# Side-chain swaps in a nanobody designed against a MafI family immunity protein

The nanobody covered a mostly helical surface of its target, a MafI family immunity protein from Bacteroidota. Helices from both ends of the target chain presented leucines and isoleucines interspersed with charged side chains, and loop residues completed the site.

Target sequence: MKTLVNALLRLIEIAKILGLDDRDLENAKEFLMHNEFGLCFDTIITQMYEYDIEIDNDFYESISKIGERMNLKQESYSFMKELIRDESNVPKPVKDELARIIAGLIE

Starting nanobody sequence: EVQLVESGGGLVQPGRSLTLSCAASGSSIRYSVMGWYRQAPGKQRELVAAIILDIAKYADSVKGRFTISRDNAKNSIYLQMNSLRPEDTALYYCARISLEPSGGNYWGQGTQVTVSS

Here is the predicted structure of the unmutated complex.
């Protein structure tokens, strides 16, 4: 259970980096805090799909491992394959925010 | 859980260069904030370089001399240190930096860099 929680927290962190909206991230964290692991996972993947957020194979492998750990049928998350692109495409506004965040770590 | 192992430290003369390496295992660092900290005797540990994706930032004291980079295929980060000065002498640590307020950083064991005549 602790490893599943850590995997979902990591998924949320990466979803933020890939550009998922803060409202969806907070909703996912709320579900996780209440041990609603399925709703947490579903919120992330369905909202990333809704907003056509591009991912890579490494991220999809993370989704698949979490789905397997939760005994989900592959069909419940395999639609995320449609978001896989050859290149990482983090939106510029997200990159700008990340740049501010890491600059602040140094200051 | 990630494990970080630094290497590449040593004794060098002022003006010379060193490359530090940090190999990560246990999880991918592709989407992680990674950094190099250093701690000189009697001083607080300070972050000198940080990287996320293709974005790198540096402390003013090393800007223009140090370059952080990441190789996702090797799950590793590097610190190229050029034009080394005696004040760069420190124990250098690789870290995966948590952006969650309640999260802690993951640290390597450190590698010593000594710049001396």

All structures and binding effects described here were computed rather than measured. Residues are numbered sequentially along each chain, not by an antibody scheme. Each variant was made from, and compared with, the working design, meaning the best one found up to that point.

## 1. Y31K

Binder Tyr31, in CDR1, lay against target Ile14, Ile17, Leu18 and Asp56 and hydrogen-bonded to that aspartate. The predicted effect of Y31K on binding was a large reduction. The variant could not be placed reliably on the target, probably because a charged lysine was a poor substitute for a ring covering nonpolar side chains.

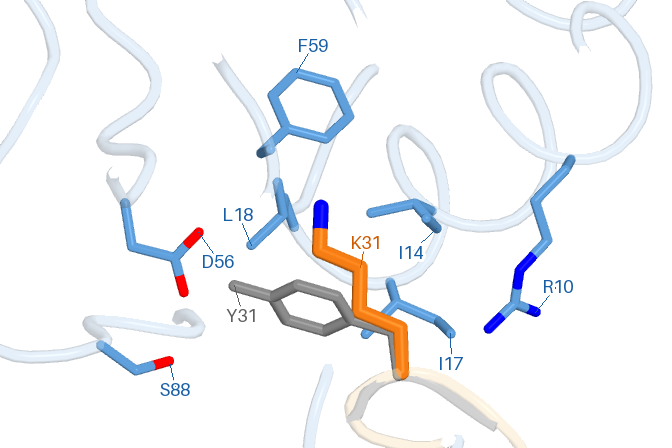
Y31K overlaid on the earlier pose, with the old side chain gray, the new one orange, and target residues including Ile14, Ile17, Leu18 and Asp56 blue. Throughout, dashed lines are the polar contacts of just the one model drawn; a bond that most other predictions lack is treated as absent in the text.

## 2. S28K and R30G

In CDR1, Ser28 made a backbone hydrogen bond with target Arg10, and Arg30 formed salt bridges with target Asp56 and Asp58. For S28K with R30G, binding was expected to fall. No dependable complex emerged. Loss of the salt bridges was a plausible cause, although neither swap was tested alone.

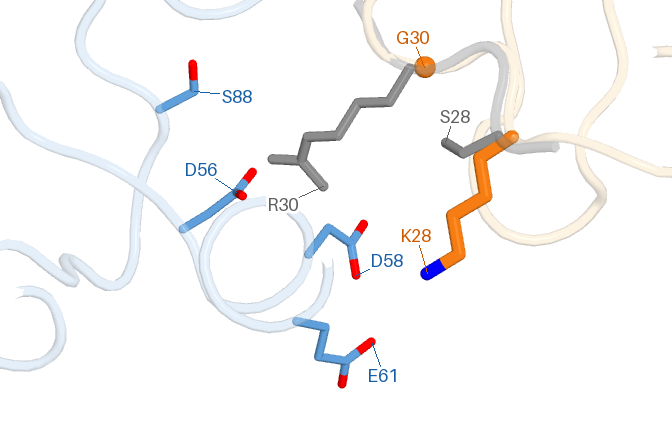
S28K and R30G overlaid on the earlier pose near target Asp56 and Asp58.

## 3. K57F

K57F replaced a CDR2 lysine resting on target Ala99, Ile102 and Ala103. Modelled binding was diminished by it. The nanobody's position became uncertain; a rigid ring may have fitted this helix face less readily than the flexible lysine chain.

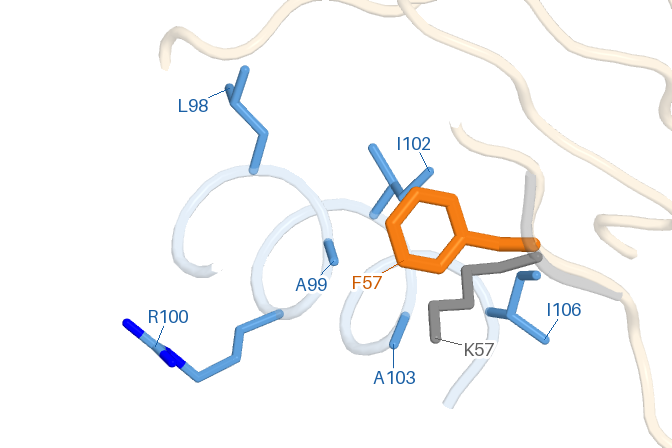
K57F overlaid on the earlier pose beside target Ala99, Ile102 and Ala103.

## 4. L99G

Leu99 in CDR3 contacted target Ile101. L99G greatly weakened predicted binding and left no trustworthy binding geometry. Glycine removes the side chain and loosens the backbone, and either effect could have contributed.

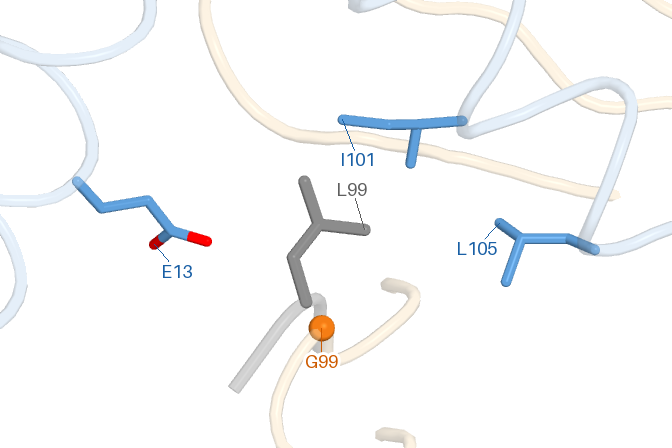
L99G overlaid on the earlier pose with target Glu13, Ile101 and Leu105.

## 5. Y31F

Y31F removed the hydroxyl from the binder tyrosine that covered target Ile14, Ile17 and Leu18 and hydrogen-bonded to target Asp56. The prediction was essentially unchanged binding, and tyrosine was retained. Phe31 still met target Ile14, Leu18 and Asp56, while binder Ser28 lost its bond to target Arg10. Taken with Y31K, this suggested that the ring mattered more than the hydroxyl.

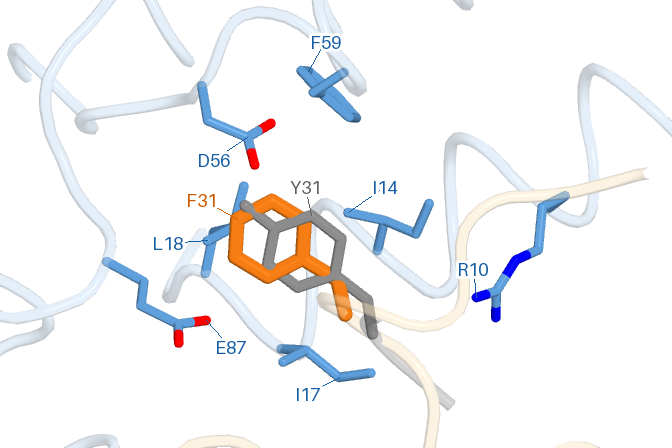
Y31F among target Ile14, Ile17, Leu18 and Asp56.

## 6. R30N and Y31I

These swaps replaced the CDR1 arginine paired with target Asp56 and Asp58 and the adjacent ring on target Ile14, Ile17 and Leu18. Their computed effect on binding was a large reduction, with no reliable pose. Losing both charge and aromatic surface could explain this, but their shares were unresolved.

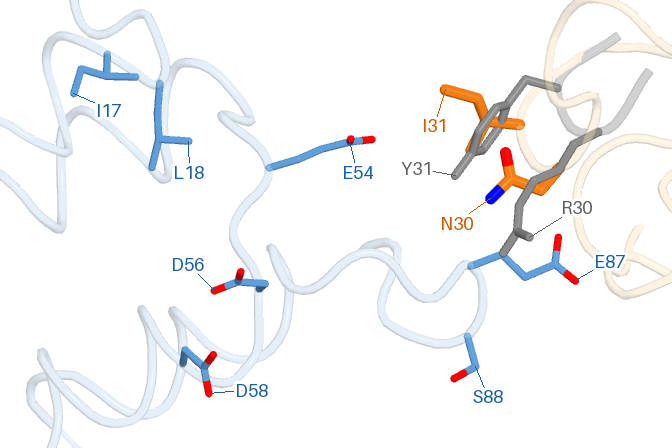
R30N and Y31I near target Ile17, Leu18, Asp56 and Asp58.

## 7. S32E and G103L

Ser32 in CDR1 hydrogen-bonded to target Arg10, whereas Gly103 in CDR3 had no consistent partner. For S32E with G103L, binding was expected to rise, and both entered the working design.

Glu32 formed a salt bridge with target Arg10, and Leu103 settled against target Asn6, Leu9 and Arg10. Binder Ser28 switched from target Arg10 to Asp58, binder Ile52 reached target Ile17, and binder Ile97 drew back from target Leu105. Either the charge pair or the newly covered surface might have supplied the gain.

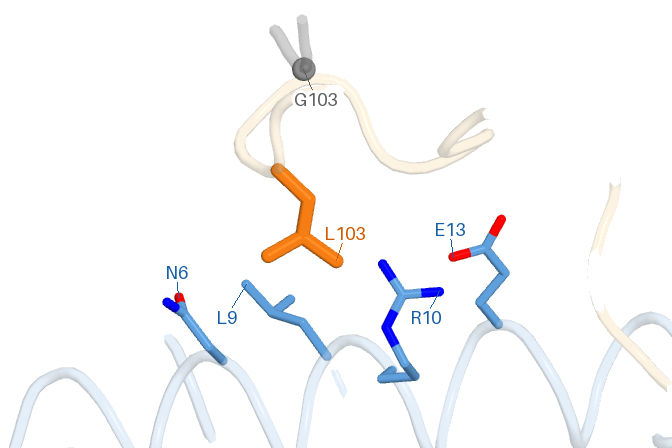
G103L beside target Asn6, Leu9, Arg10 and Glu13.

## 8. Y58I

Y58I changed a CDR2 tyrosine that only grazed target Ile106. Predicted binding was enhanced, and the swap was carried forward. Ile58 made the same marginal contact, so the contacts did not explain the improvement.

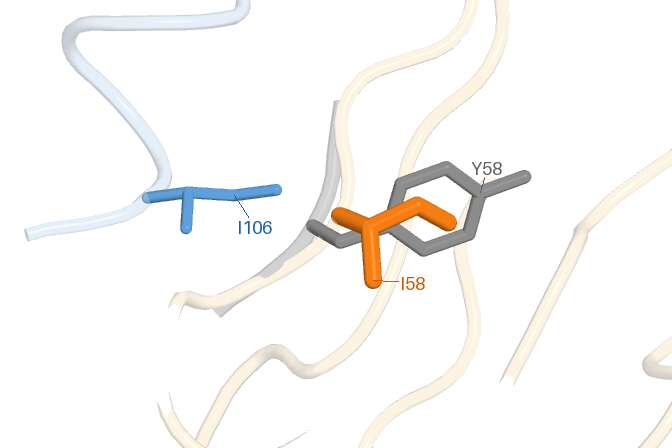
Y58I next to target Ile106.

## 9. E100W

Glu100 in CDR3 formed a salt bridge with target Lys29. E100W weakened modelled binding. The tryptophan lay against target Leu9, Ile12, Glu13 and Lys29 and hydrogen-bonded to the Leu9 backbone, yet this broader contact apparently did not repay the lost charge pair.

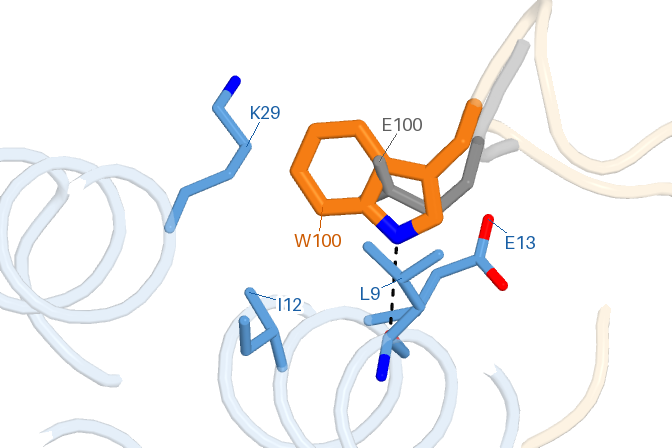
E100W with target Leu9, Ile12, Glu13 and Lys29.

## 10. R30K and G104D

Binder Arg30 now paired with target Asp56, and Gly104 in CDR3 brushed target Arg10. With R30K and G104D, predicted binding was about the same, and neither was kept. Lys30 preserved the salt bridge, suggesting that either positive side chain could serve. Asp104 found no regular partner, and binder Ile55 gained contact with target Ile102.

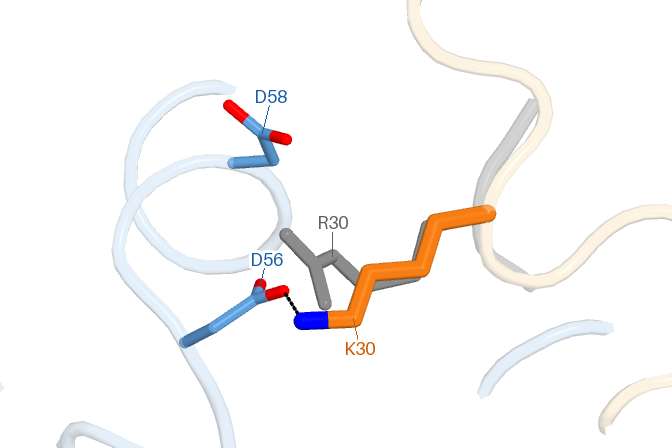
R30K near target Asp56 and Asp58.

## 11. G104E

G104E introduced an acid at the binder glycine that skimmed target Arg10. Its computed effect on binding was roughly neutral, and glycine stayed. Like aspartate before it, glutamate made no persistent target contact, consistent with a peripheral position.

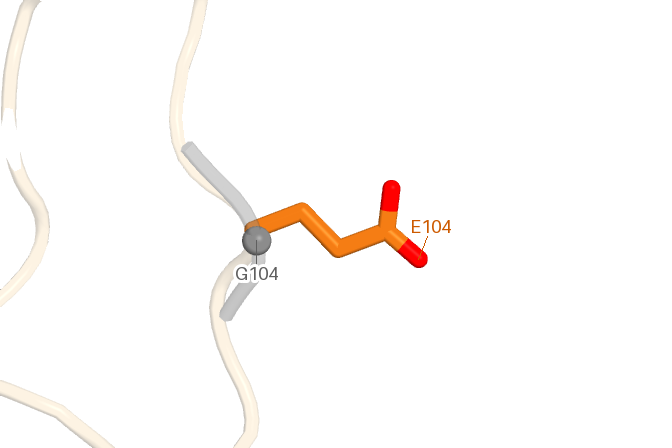
G104E, with no target residue near enough to be drawn.

## 12. S28A and L53A

Binder Ser28 touched and hydrogen-bonded to target Asp58, while Leu53 in CDR2 sat against target Ile17, Val90 and Lys95. For S28A with L53A, binding was expected to fall sharply. The complex could not be modelled with confidence. Shortening the leucine probably sacrificed hydrophobic packing, though loss of the serine hydroxyl may also have counted.

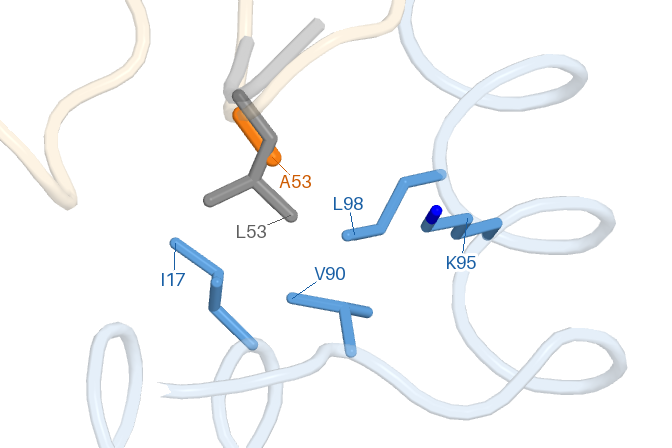
L53A among target Ile17, Val90, Lys95 and Leu98.

## 13. I55Q and S98Y

This variant altered Ile55 in CDR2, which leaned on target Lys95 and Ala99, and Ser98 in CDR3, which scarcely reached target Glu13. Predicted binding was greatly diminished.

Gln55 kept only the Lys95 contact, and Tyr98 met target Arg10. Binder Val33, Lys57 and Arg96 lost their packing against target Ile102, Ala99 and Arg10, respectively, although Lys57 gained target Ile106. The added polarity, the added bulk or both may have shifted how the nanobody sat.

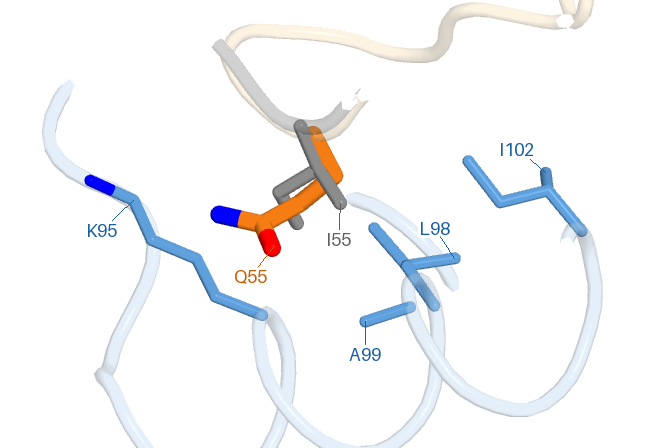
I55Q beside target Lys95, Leu98, Ala99 and Ile102.

## 14. D54T and I97L

Asp54 in CDR2 formed a salt bridge with target Lys95, and Ile97 in CDR3 lightly touched target Leu105. Together, D54T and I97L weakened computed binding. Thr54 had no stable partner, Leu97 remained marginal, and binder Ile55 picked up target Ile102. The missing salt bridge was a possible cause, but this pair could not establish it.

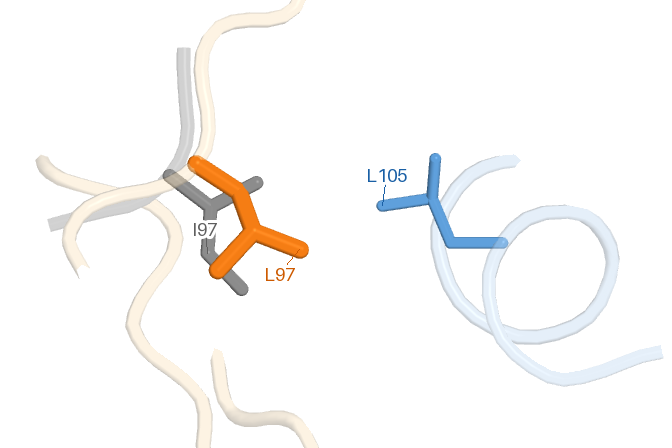
I97L next to target Leu105.

## 15. I97L

I97L was made alone, at the binder position just within reach of target Leu105. The prediction was weaker binding than for the working design. Leucine touched Leu105 just as lightly, leaving the loss unexplained by contacts. The preceding result therefore could not be assigned to D54T.

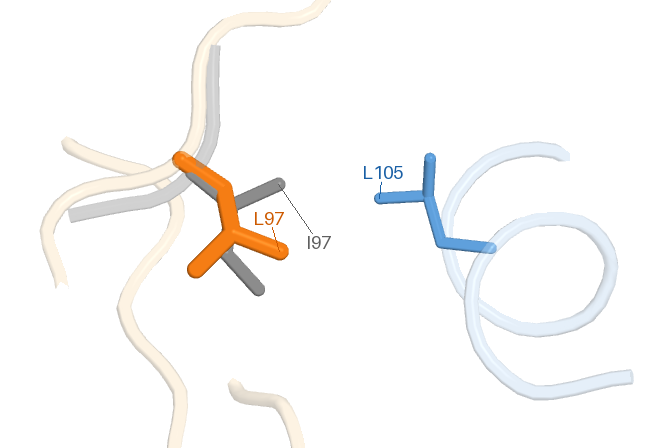
I97L shown with target Leu105.

## 16. I51V and R96T

Ile51 in CDR2 grazed target Ile102, and Arg96 in CDR3 lay against the like-charged target Arg10. The predicted effect of I51V with R96T on binding was about neutral, and neither was adopted.

Thr96 made no lasting contact, while binder Glu32 gained packing against target Arg10. Binder Ile52 and Leu53 parted from target Ile17, and binder Lys57 from target Ala99. Relief of repulsion may have been offset by lost packing.

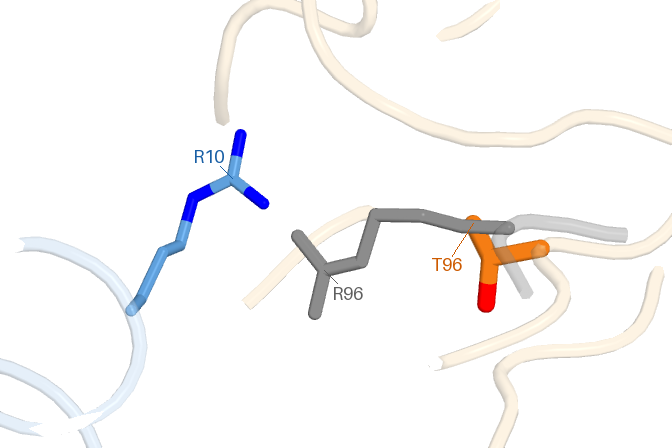
R96T near target Arg10.

## 17. S98N

Binder Ser98 made only glancing contact with target Glu13. For S98N, binding was expected to fall. Asn98 found no consistent partner. Binder Ile52 and Leu53 lost target Ile17, and binder Leu103 lost target Asn6, although binder Ile55 gained target Ile102. The position perhaps had little room for anything larger than serine, which also fitted the variant containing S98Y.

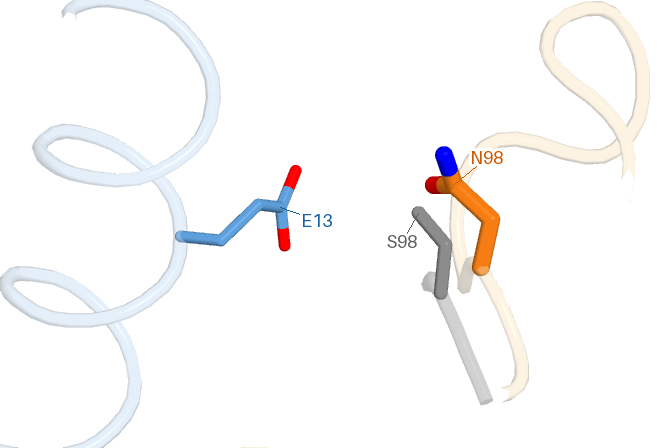
S98N beside target Glu13.

## 18. E32S

E32S restored the original CDR1 serine in place of a glutamate that, in the working design, sat near the like-charged target Glu13. Modelled binding was enhanced, and the swap was kept.

Ser32 again hydrogen-bonded to target Arg10, while packing lapsed between binder Ser28 and target Asp58 and between binder Leu99 and target Ile101. A neutral hydroxyl probably engaged Arg10 without repelling Glu13. This pointed to G103L as the source of the gain in variant 7.

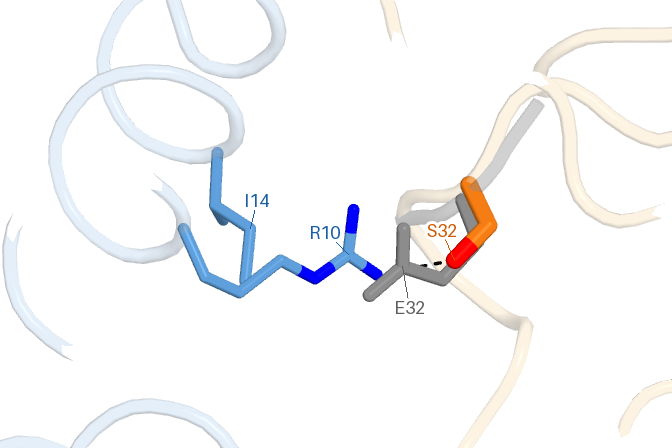
E32S with target Arg10 and Ile14.

## 19. I52N

Ile52 in CDR2 nestled among target Ile17, Leu98 and Ile102. I52N severely weakened predicted binding, and no credible pose was obtained. An amide would probably have lacked hydrogen-bond partners in these nonpolar surroundings.

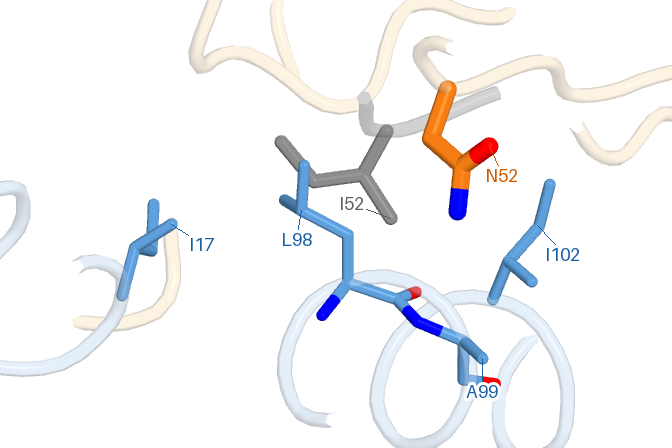
I52N among target Ile17, Leu98, Ala99 and Ile102.

## The resulting design and the target's preferences

Variant 18 was the best overall. It differed from the start only by Y58I and G103L, yet its predicted binding was far better, and its interface was modelled with confidence.

Final nanobody sequence: EVQLVESGGGLVQPGRSLTLSCAASGSSIRYSVMGWYRQAPGKQRELVAAIILDIAKIADSVKGRFTISRDNAKNSIYLQMNSLRPEDTALYYCARISLEPSLGNYWGQGTQVTVSS

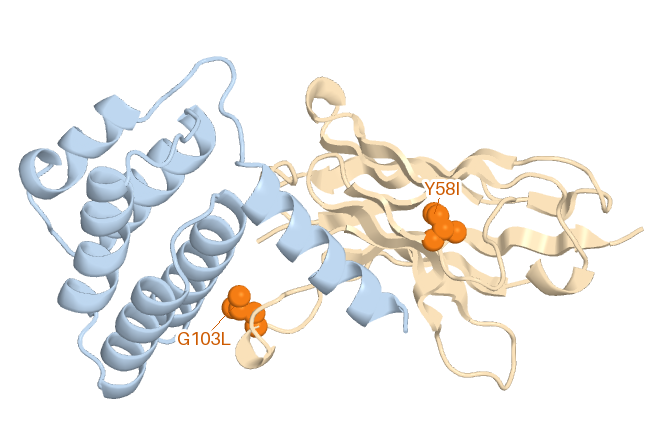
The whole final complex, with the target pale blue, the binder pale orange, and the Y58I and G103L side chains as orange spheres.

The predictions favored a hydrophobic center: an aromatic ring at binder position 31 over target Ile14, Ile17 and Leu18, and an aliphatic side chain at 52 among target Ile17, Leu98 and Ile102. Paired swaps gave less direct support for aliphatic residues at binder positions 53 and 55. Binder Leu103 extended the interface to target Asn6 and Leu9, and binder Leu99, which finally rested on target Glu13, was much preferred to glycine. Isoleucine was favored at binder positions 58 and 97 for reasons the contacts did not reveal.

Around this center, the favored design matched charges, pairing binder Arg30 with target Asp56, binder Glu100 with target Lys29 and, with less certain benefit, binder Asp54 with target Lys95. Small, neutral serines at binder positions 32 and 98 hydrogen-bonded to target Arg10 and Glu13, respectively. The predictions argued against making the hydrophobic center polar, placing an acid near target Glu13, or trading binder Lys57 or Glu100 for a bulky aromatic residue.